Designing a minibinder for a bacterial OsmC-like protein

The starting design is a 65-residue minibinder that lays its first strand alongside a strand of a bacterial OsmC-like protein, while its two helices rest against the target's helices. Every structure and binding change described here is a computer prediction, not an observation.

Target sequence: MPELQEEVTVHLINDKVRFTGVSGANPDQPVTFDYKPPLGDGQGYNGLELLLMSFSGCSATAIVYLLRKMRKTVSGLEVQAKGIRREEPPIKLEKIFIKFILNSKDTKDTDIQRAIQLAEQAACPVWQMIKNNVEVVTEYEILS

Starting design: RKKQIMYRRNSDGGDYEVVEYYEEDDEDKKEMIKLLKKLLKDDDDDDDPEFRANLQALLDKKLSQ

The predicted pose of the binder on its target:
């Protein structure tokens, strides 16, 4: 495998803790970070939200790829994720609920179940990074 | 053993079907190997080399166990 790397730059842009995040590969697609009041102003994603978006996007991409490799029609996919934090320090995520809402006329339950299994086991690198640290509870729904 | 629990939501939004997904036993391993071989057999130009590499590594791991 050739060496693969991901690069981003994060810049503080106000007197508090708002940042602009810039992708090295896609610099025209910036993301705004901000922390909750009173340290920030809540005018952007916080770090845990971006973690959830990273997981949702990576797993969604893997699932679409896998279903299409299984020759299924994917006409839409929505991912909803919710992170539950510990009540005691360190107040990190302890559980993530992730729900895949698939639009597909020809995907059966076993197809999406296998795609989710493969995403978790191999095809989603973000899932590989979190699965031994955060409990993941998966839900799916198939809409025709 | 850790379990990955999946839920299927009915389209009316009222009921859930619990789909329990257990970590691999011998029959699940056989079915996954069969699926991986099928997915990797299709070598077209549109395929993504990173996804293929990750699936191949998983297949190799399961065959060596």
């Amino acid at each position: 495998m050739p060496e693969l790397q991901e690069e981003v730059t994060v810049h503080l842009i106000n007197d508090k803790v708002r940042f602009t995040g810039v992708s090295g590969a896609n610099p025209d697609q910036p993301v705004t970070f901000d922390y909750k009041p009173p340290l920030g102003d809540g005018q952007g994603y916080n770090g845990l939200e971006l973690l959830l978006m990273s997981f949702s996007g990576c797993s969604a991409t893997a699932i679409v790829y896998l279903l299409r490799k299984m020759r299924k029609t994917v006409s839409g996919l929505e991912v909803q994720a919710k992170g539950i934090r510990r009540e005691e320090p360190p107040i990190k995520l302890e559980k993530i609920f992730i729900k895949f809402i698939l639009n597909s006329k020809d995907t059966k339950d076993t197809d999406i179940q296998r795609a989710i299994q493969l995403a978790e086991q191999a095809a989603c690198p973000v899932w590989q990074m979190i699965k031994n640290n955060v409990e993941v509870v998966t839900e799916y729904e198939i809409l025709s | 053993r850790k379990k990955q629990i999946m839920y299927r939501r009915n389209s009316d939004g009222g009921d859930y079907e619990v789909v329990e997904y257990y970590e691999e036993d011998d029959e699940d391993k056989k079915e996954m190997i069969k699926l991986l071989k099928k997915l990797l057999k299709d070598d077209d130009d549109d395929d993504d080399p990173e996804f293929r590499a990750n699936l191949q590594a998983l297949l190799d791991k399961k065959l060596s166990q």

The binder's Y7 and R9 pair with the target strand through backbone hydrogen bonds, and nearby M6 fits between that strand and a target helix. Further along, the binder's L35, L36 and L39 cover a patch formed by the target's M70, L118 and their neighbors. The starting design is the initial lead. Each mutant is built on the current lead and compared with it, and residues belong to the binder unless marked as the target's.

R8P/D47E changes R8, a strand residue that touches the target's Y140 and forms a salt bridge with its D109, and D47, a loop residue bonded to the target's Y65 and K69. Is it predicted to be an improvement or a regression? A regression, and the model cannot place the binder reliably. Proline lacks a backbone NH and probably distorts the pairing strand, though D47E may contribute.

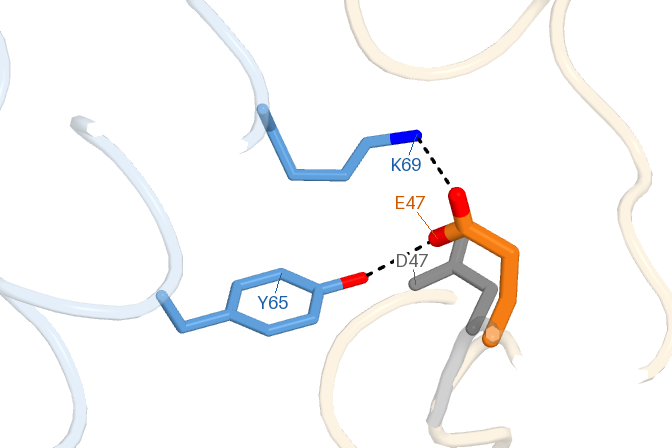
D47E is shown by the target's Y65 and K69, with the old side chain in gray, the new one in orange and target residues in blue. These views use one predicted model apiece and draw its polar contacts as dashes; the description keeps to bonds found in a majority of the models.

R8K/K37Q/D46K changes the same arginine, along with a helix residue and a loop residue that make no lasting contact. Which way does predicted binding move? Neither way. K8 keeps the contacts with the target's D109 and Y140, suggesting that either long, positive side chain can serve.

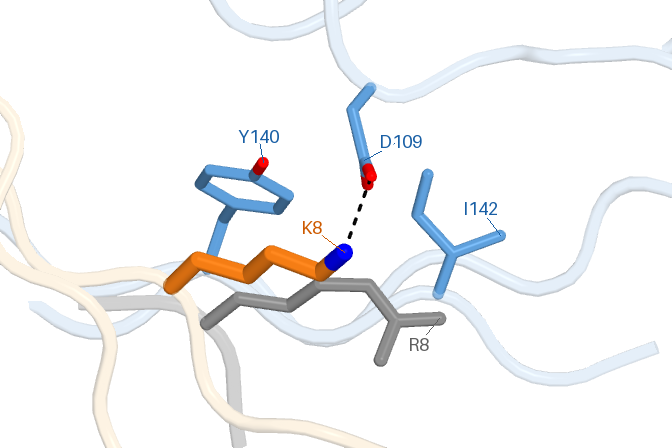
R8K is shown with the target's D109, Y140 and I142.

R8K/S11P/V19I again alters the partner of the target's D109, together with S11, free in a loop, and V19, which touches the target's Q113 from the second strand. Does it improve predicted binding? Yes, and it becomes the current lead. K8 and I19 keep their predecessors' contacts, P11 grazes the target's E141, and E23 now meets the target's Q121. Proline may steady the loop and isoleucine may fill space better, but their contributions cannot be separated.

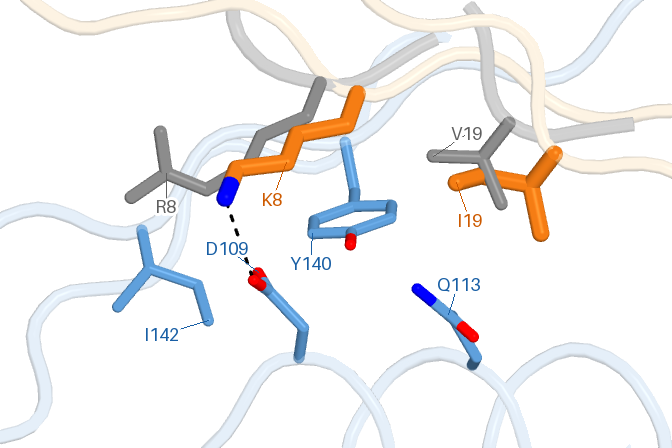
R8K and V19I are shown with the target's D109, Q113, Y140 and I142.

D28Y/F51I replaces D28, a first-helix residue that in this lead forms a salt bridge with the target's R114, and F51, a second-helix residue touching the target's T61, A62, Y65 and A123. What should we expect? Binding is likely improved, and this becomes the current lead. Y28 lies against the target's Q117 and hydrogen-bonds to its Q117 and Q121, while I51 retains only the target's Y65. Tyrosine, offering both a broad ring and a hydroxyl, is the plausible source of the gain, although it is not tested alone.

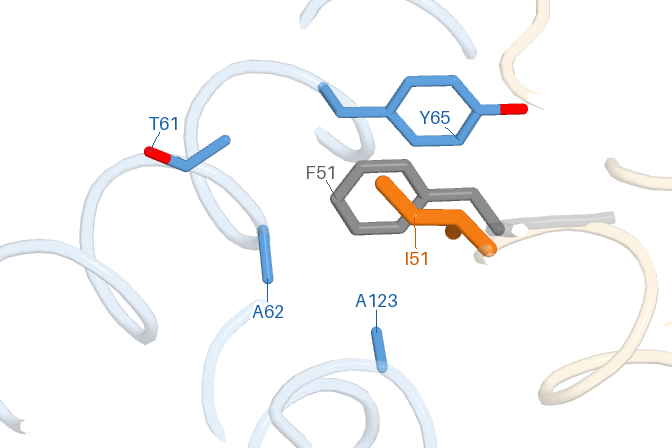
F51I is shown with the target's T61, A62, Y65 and A123.

M6F/P11A/D47E alters M6, nestled among the target's Q113, I116, Q117, T138 and Y140, along with P11, which grazes the target's E141, and D47, bonded to the target's Y65 and K69. Does this affect binding? It seems to: predicted binding weakens sharply. F6 loses the target's Q113 and Y140, A11 makes no lasting contact, and E47 keeps the aspartate's bonds. A rigid ring may fit poorly where flexible methionine sits, though the other mutations could share the blame.

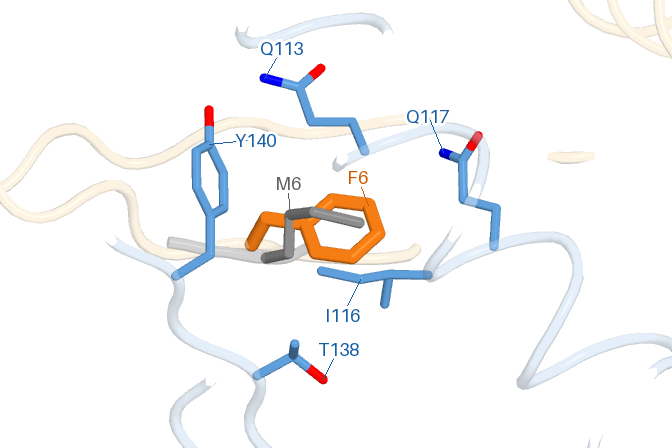
M6F is shown with the target's Q113, I116, Q117, T138 and Y140.

D43V removes a charge from a loop position with no regular target contact. Should it bind worse than the current lead? No, it should bind about the same. Valine finds no partner either, which probably explains the indifference.

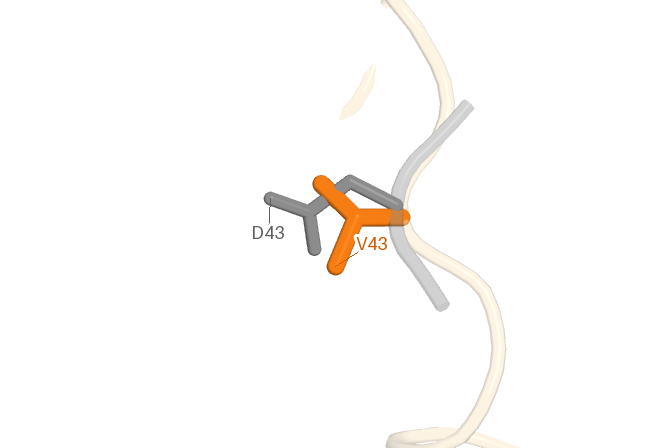
D43V is shown with no target residue near enough to draw.

Q4K/M6L changes Q4, a first-strand residue without a partner in this lead, and M6, tucked between the target's helix and strand. Is this a predicted step forward or back? Neither; it performs on par. K4 forms a salt bridge with the target's E120, and L6 keeps the methionine's neighbors except the target's Y140. Leucine appears tolerable here, although a small gain and a small loss could be cancelling.

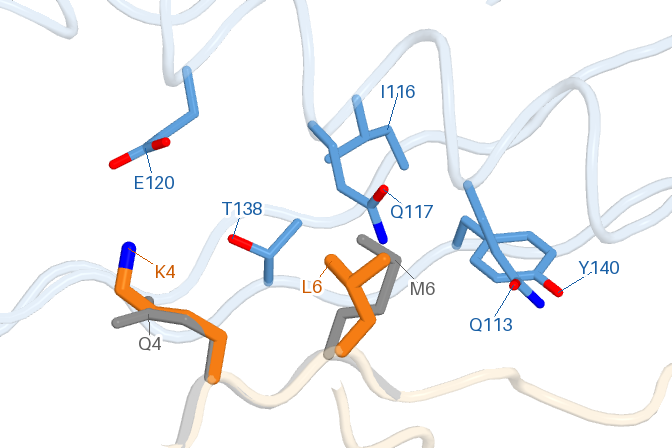
Q4K and M6L are shown with the target's Q113, I116, Q117, E120, T138 and Y140.

Y7S/M32Q/I51L replaces Y7, whose ring covers the target's V137 and E139 while its backbone pairs with the target's T138 and Y140. It also changes M32 and I51, which touch the target's L118 and Y65 respectively. In which direction does predicted binding go? Steeply downward. S7 only brushes the target's Y140, and its backbone pairing is gone. Q32 adds a hydrogen bond to the target's Q121 and L51 reaches the target's A123, but these do not compensate. The likeliest explanation is that the large ring helps hold the strands together.

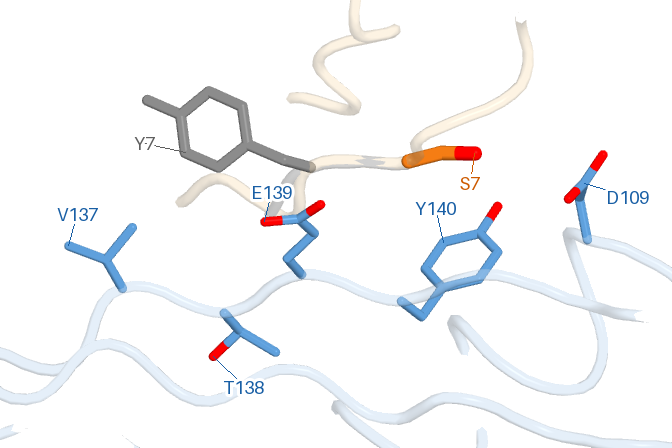
Y7S is shown with the target's D109, V137, T138, E139 and Y140.

K8R/P11S/E23D changes K8, paired with the target's D109, P11, beside the target's E141, and E23, a loop residue that hydrogen-bonds to the target's Q121 near its like-charged E120. Is this a predicted improvement? No, a regression. R8 keeps the salt bridge and S11 skims the target's E141 and I142, but D23 loses the hydrogen bond. Aspartate may simply be too short, though the two reversions could also matter.

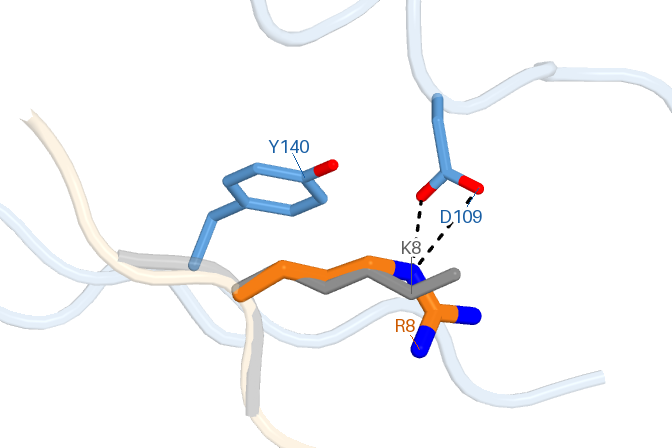
K8R is shown with the target's D109 and Y140.

M6A/L35Y/D44Y alters the enclosed M6, the helix residue L35, which rests on the target's M70, R114 and L118, and the loop residue D44, which forms a salt bridge with the target's K69. What is the expected outcome? Binding is likely much impaired, and no dependable binding arrangement emerges. Alanine may leave a cavity, tyrosine may crowd the helices, and the charge at 44 is gone; any of these could be responsible.

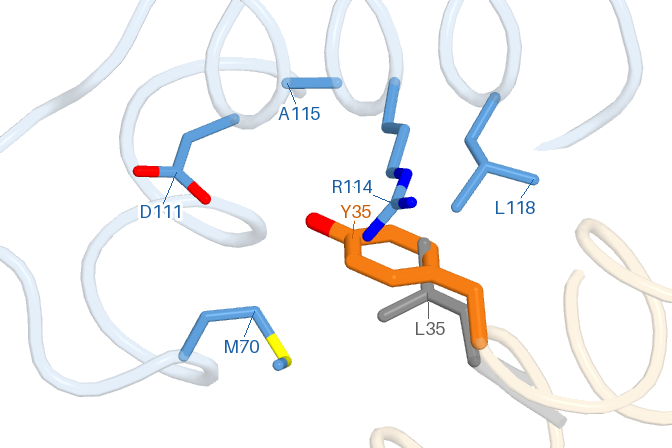
L35Y is shown with the target's M70, D111, R114, A115 and L118.

G13T gives a side chain to a glycine in the loop after the first strand, where there is no lasting target contact. Does that make a difference? It seems to: predicted binding improves, and this becomes the current lead. T13 itself stays clear of the target, but R9 switches its salt bridge from the target's E139 to its E141, and P11 now reaches the target's L143. Threonine is less flexible than glycine and may settle the loop, helping its neighbors indirectly.

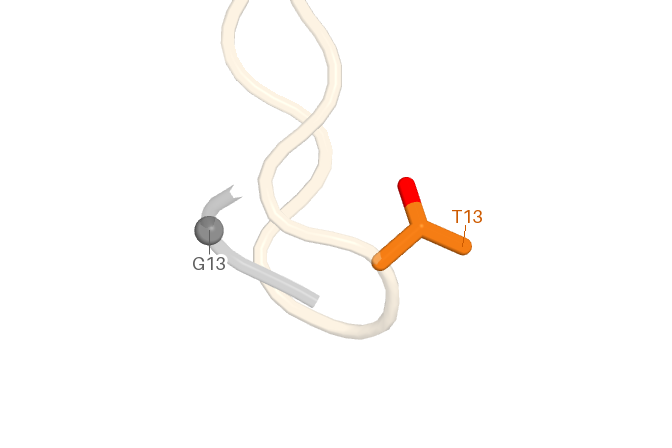
G13T is shown with the old binder overlaid on the new pose and no target residue near enough to draw.

D48P changes a loop residue that only skims the target's Y65. Should we expect weaker binding? No, about the same. P48 and D47 now lie against the target's Y65, and D42 gains a salt bridge with the target's K69. These extra contacts do not translate into a predicted gain.

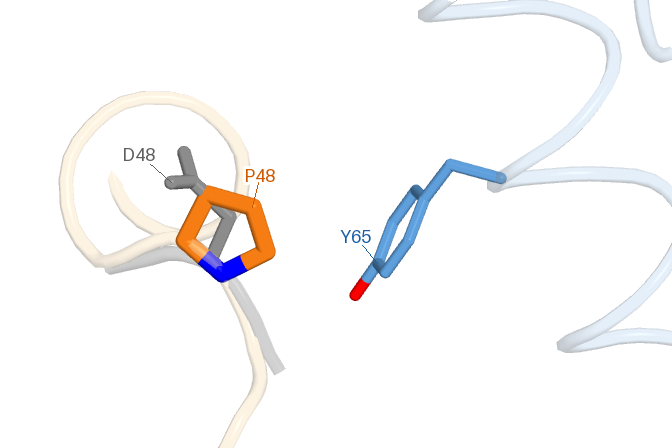
D48P is shown with the target's Y65.

P11S/D48L/I51F changes P11, now against the target's E141 and L143, and D48 and I51, both beside the target's Y65. Does predicted binding come out ahead or behind? It comes out level. L48 touches the target's Y65 and F51 extends to its A62 and A123, while S11 loses the target's L143 and D47 loses its hydrogen bond to the target's Y65. Neither proline at 11 nor isoleucine at 51 appears essential, which supports crediting Y28 for the earlier gain with D28Y/F51I.

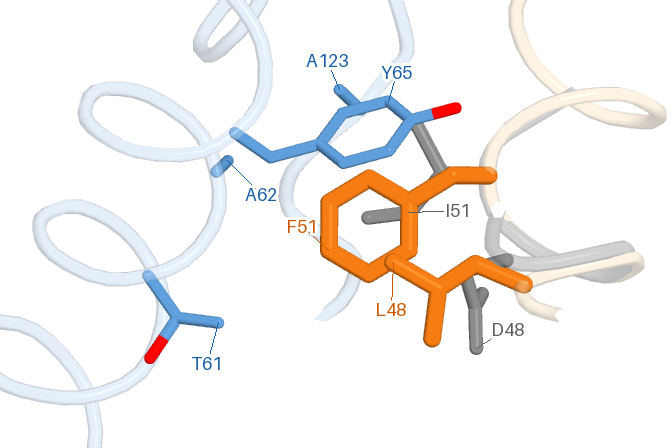
I51F and D48L are shown with the target's T61, A62, Y65 and A123.

M6L/L36M/L39Y changes M6 in its pocket and the first-helix residues L36 and L39, which touch the target's L118 and K69 respectively. Where does predicted binding head? Sharply down. L6 loses the target's Q117, and M36 stays on the target's L118. Y39 spreads across the target's L66, K69, M70 and L118 and hydrogen-bonds to the backbone of that L66, which the binder's L55 no longer touches. Since M6L is tolerated alongside Q4K, suspicion falls mainly on the bulky tyrosine, which may disturb the fit of the helices.

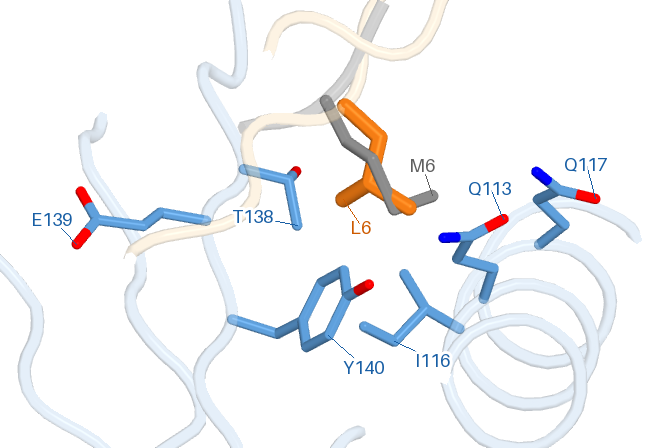
M6L is shown with the target's Q113, I116, Q117, T138, E139 and Y140.

K29R/K34R exchanges two first-helix lysines that make no sustained contact with the target. Is binding predicted to improve? No, it is neither better nor worse. The arginines preserve the charge and also stay off the target, so there is probably little to change.

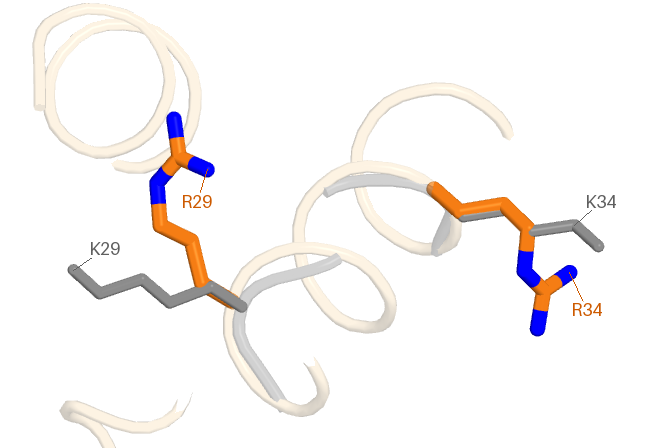
K29R and K34R are shown with no target residue near enough to draw.

D43V revisits the unengaged loop aspartate, this time in the lead carrying T13. What is the expected result? Binding is likely comparable. V43 again has no partner, and although D47 gains contact with the target's K69, position 43 seems to matter little.

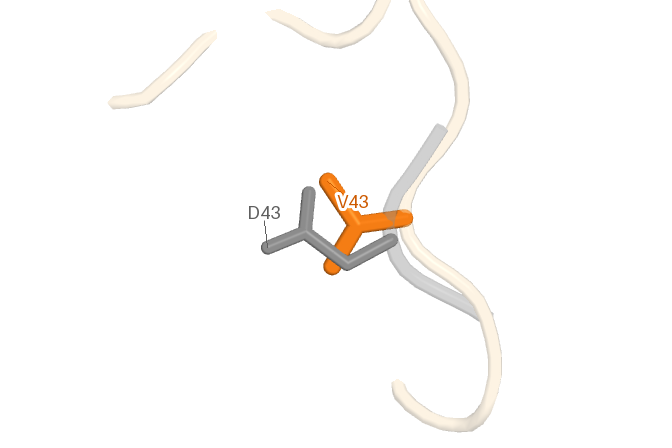
D43V is shown again, with no target residue close enough to include.

The best design overall carries R8K/S11P/G13T/V19I/D28Y/F51I. It is predicted to bind far better than the starting design, and its interface is modelled with confidence.

Final design: RKKQIMYKRNPDTGDYEVIEYYEEDDEYKKEMIKLLKKLLKDDDDDDDPEIRANLQALLDKKLSQ

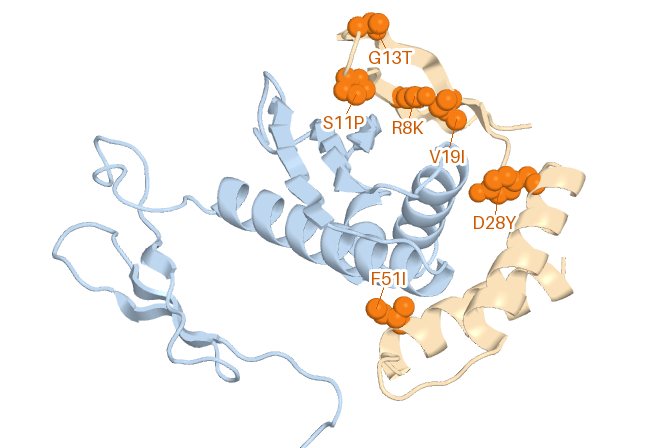
The whole final complex is shown with the target in pale blue, the binder in pale orange and the side chains that differ from the start as orange spheres.

Against this target, the predictions favor a binder strand that pairs with the target's T138 and Y140. That strand does best with methionine or perhaps leucine at 6, tyrosine at 7, a positive side chain at 8 for the target's D109, and arginine at 9 for its E141. In the following loop, threonine at 13 is preferred to glycine.

Along the target's helices, the predictions favor tyrosine at binder position 28 and glutamate at 23, for the target's Q117 and Q121, with medium-sized hydrophobic residues at 32, 35, 36 and 39 around its M70, L118 and K69. The best design keeps aspartate at 47 for the target's Y65 and K69, while position 51 accepts isoleucine or phenylalanine.

The predictions argue against proline in the pairing strand, a small residue at 7, alanine or phenylalanine at 6, and tyrosine at 35 or 39, and less clearly against shortening E23 or lengthening D47. All of these warnings are inferred from mutants with several mutations. Changes at 29, 34, 43 and 48 offer little, and extra contacts alone do not guarantee better predicted binding.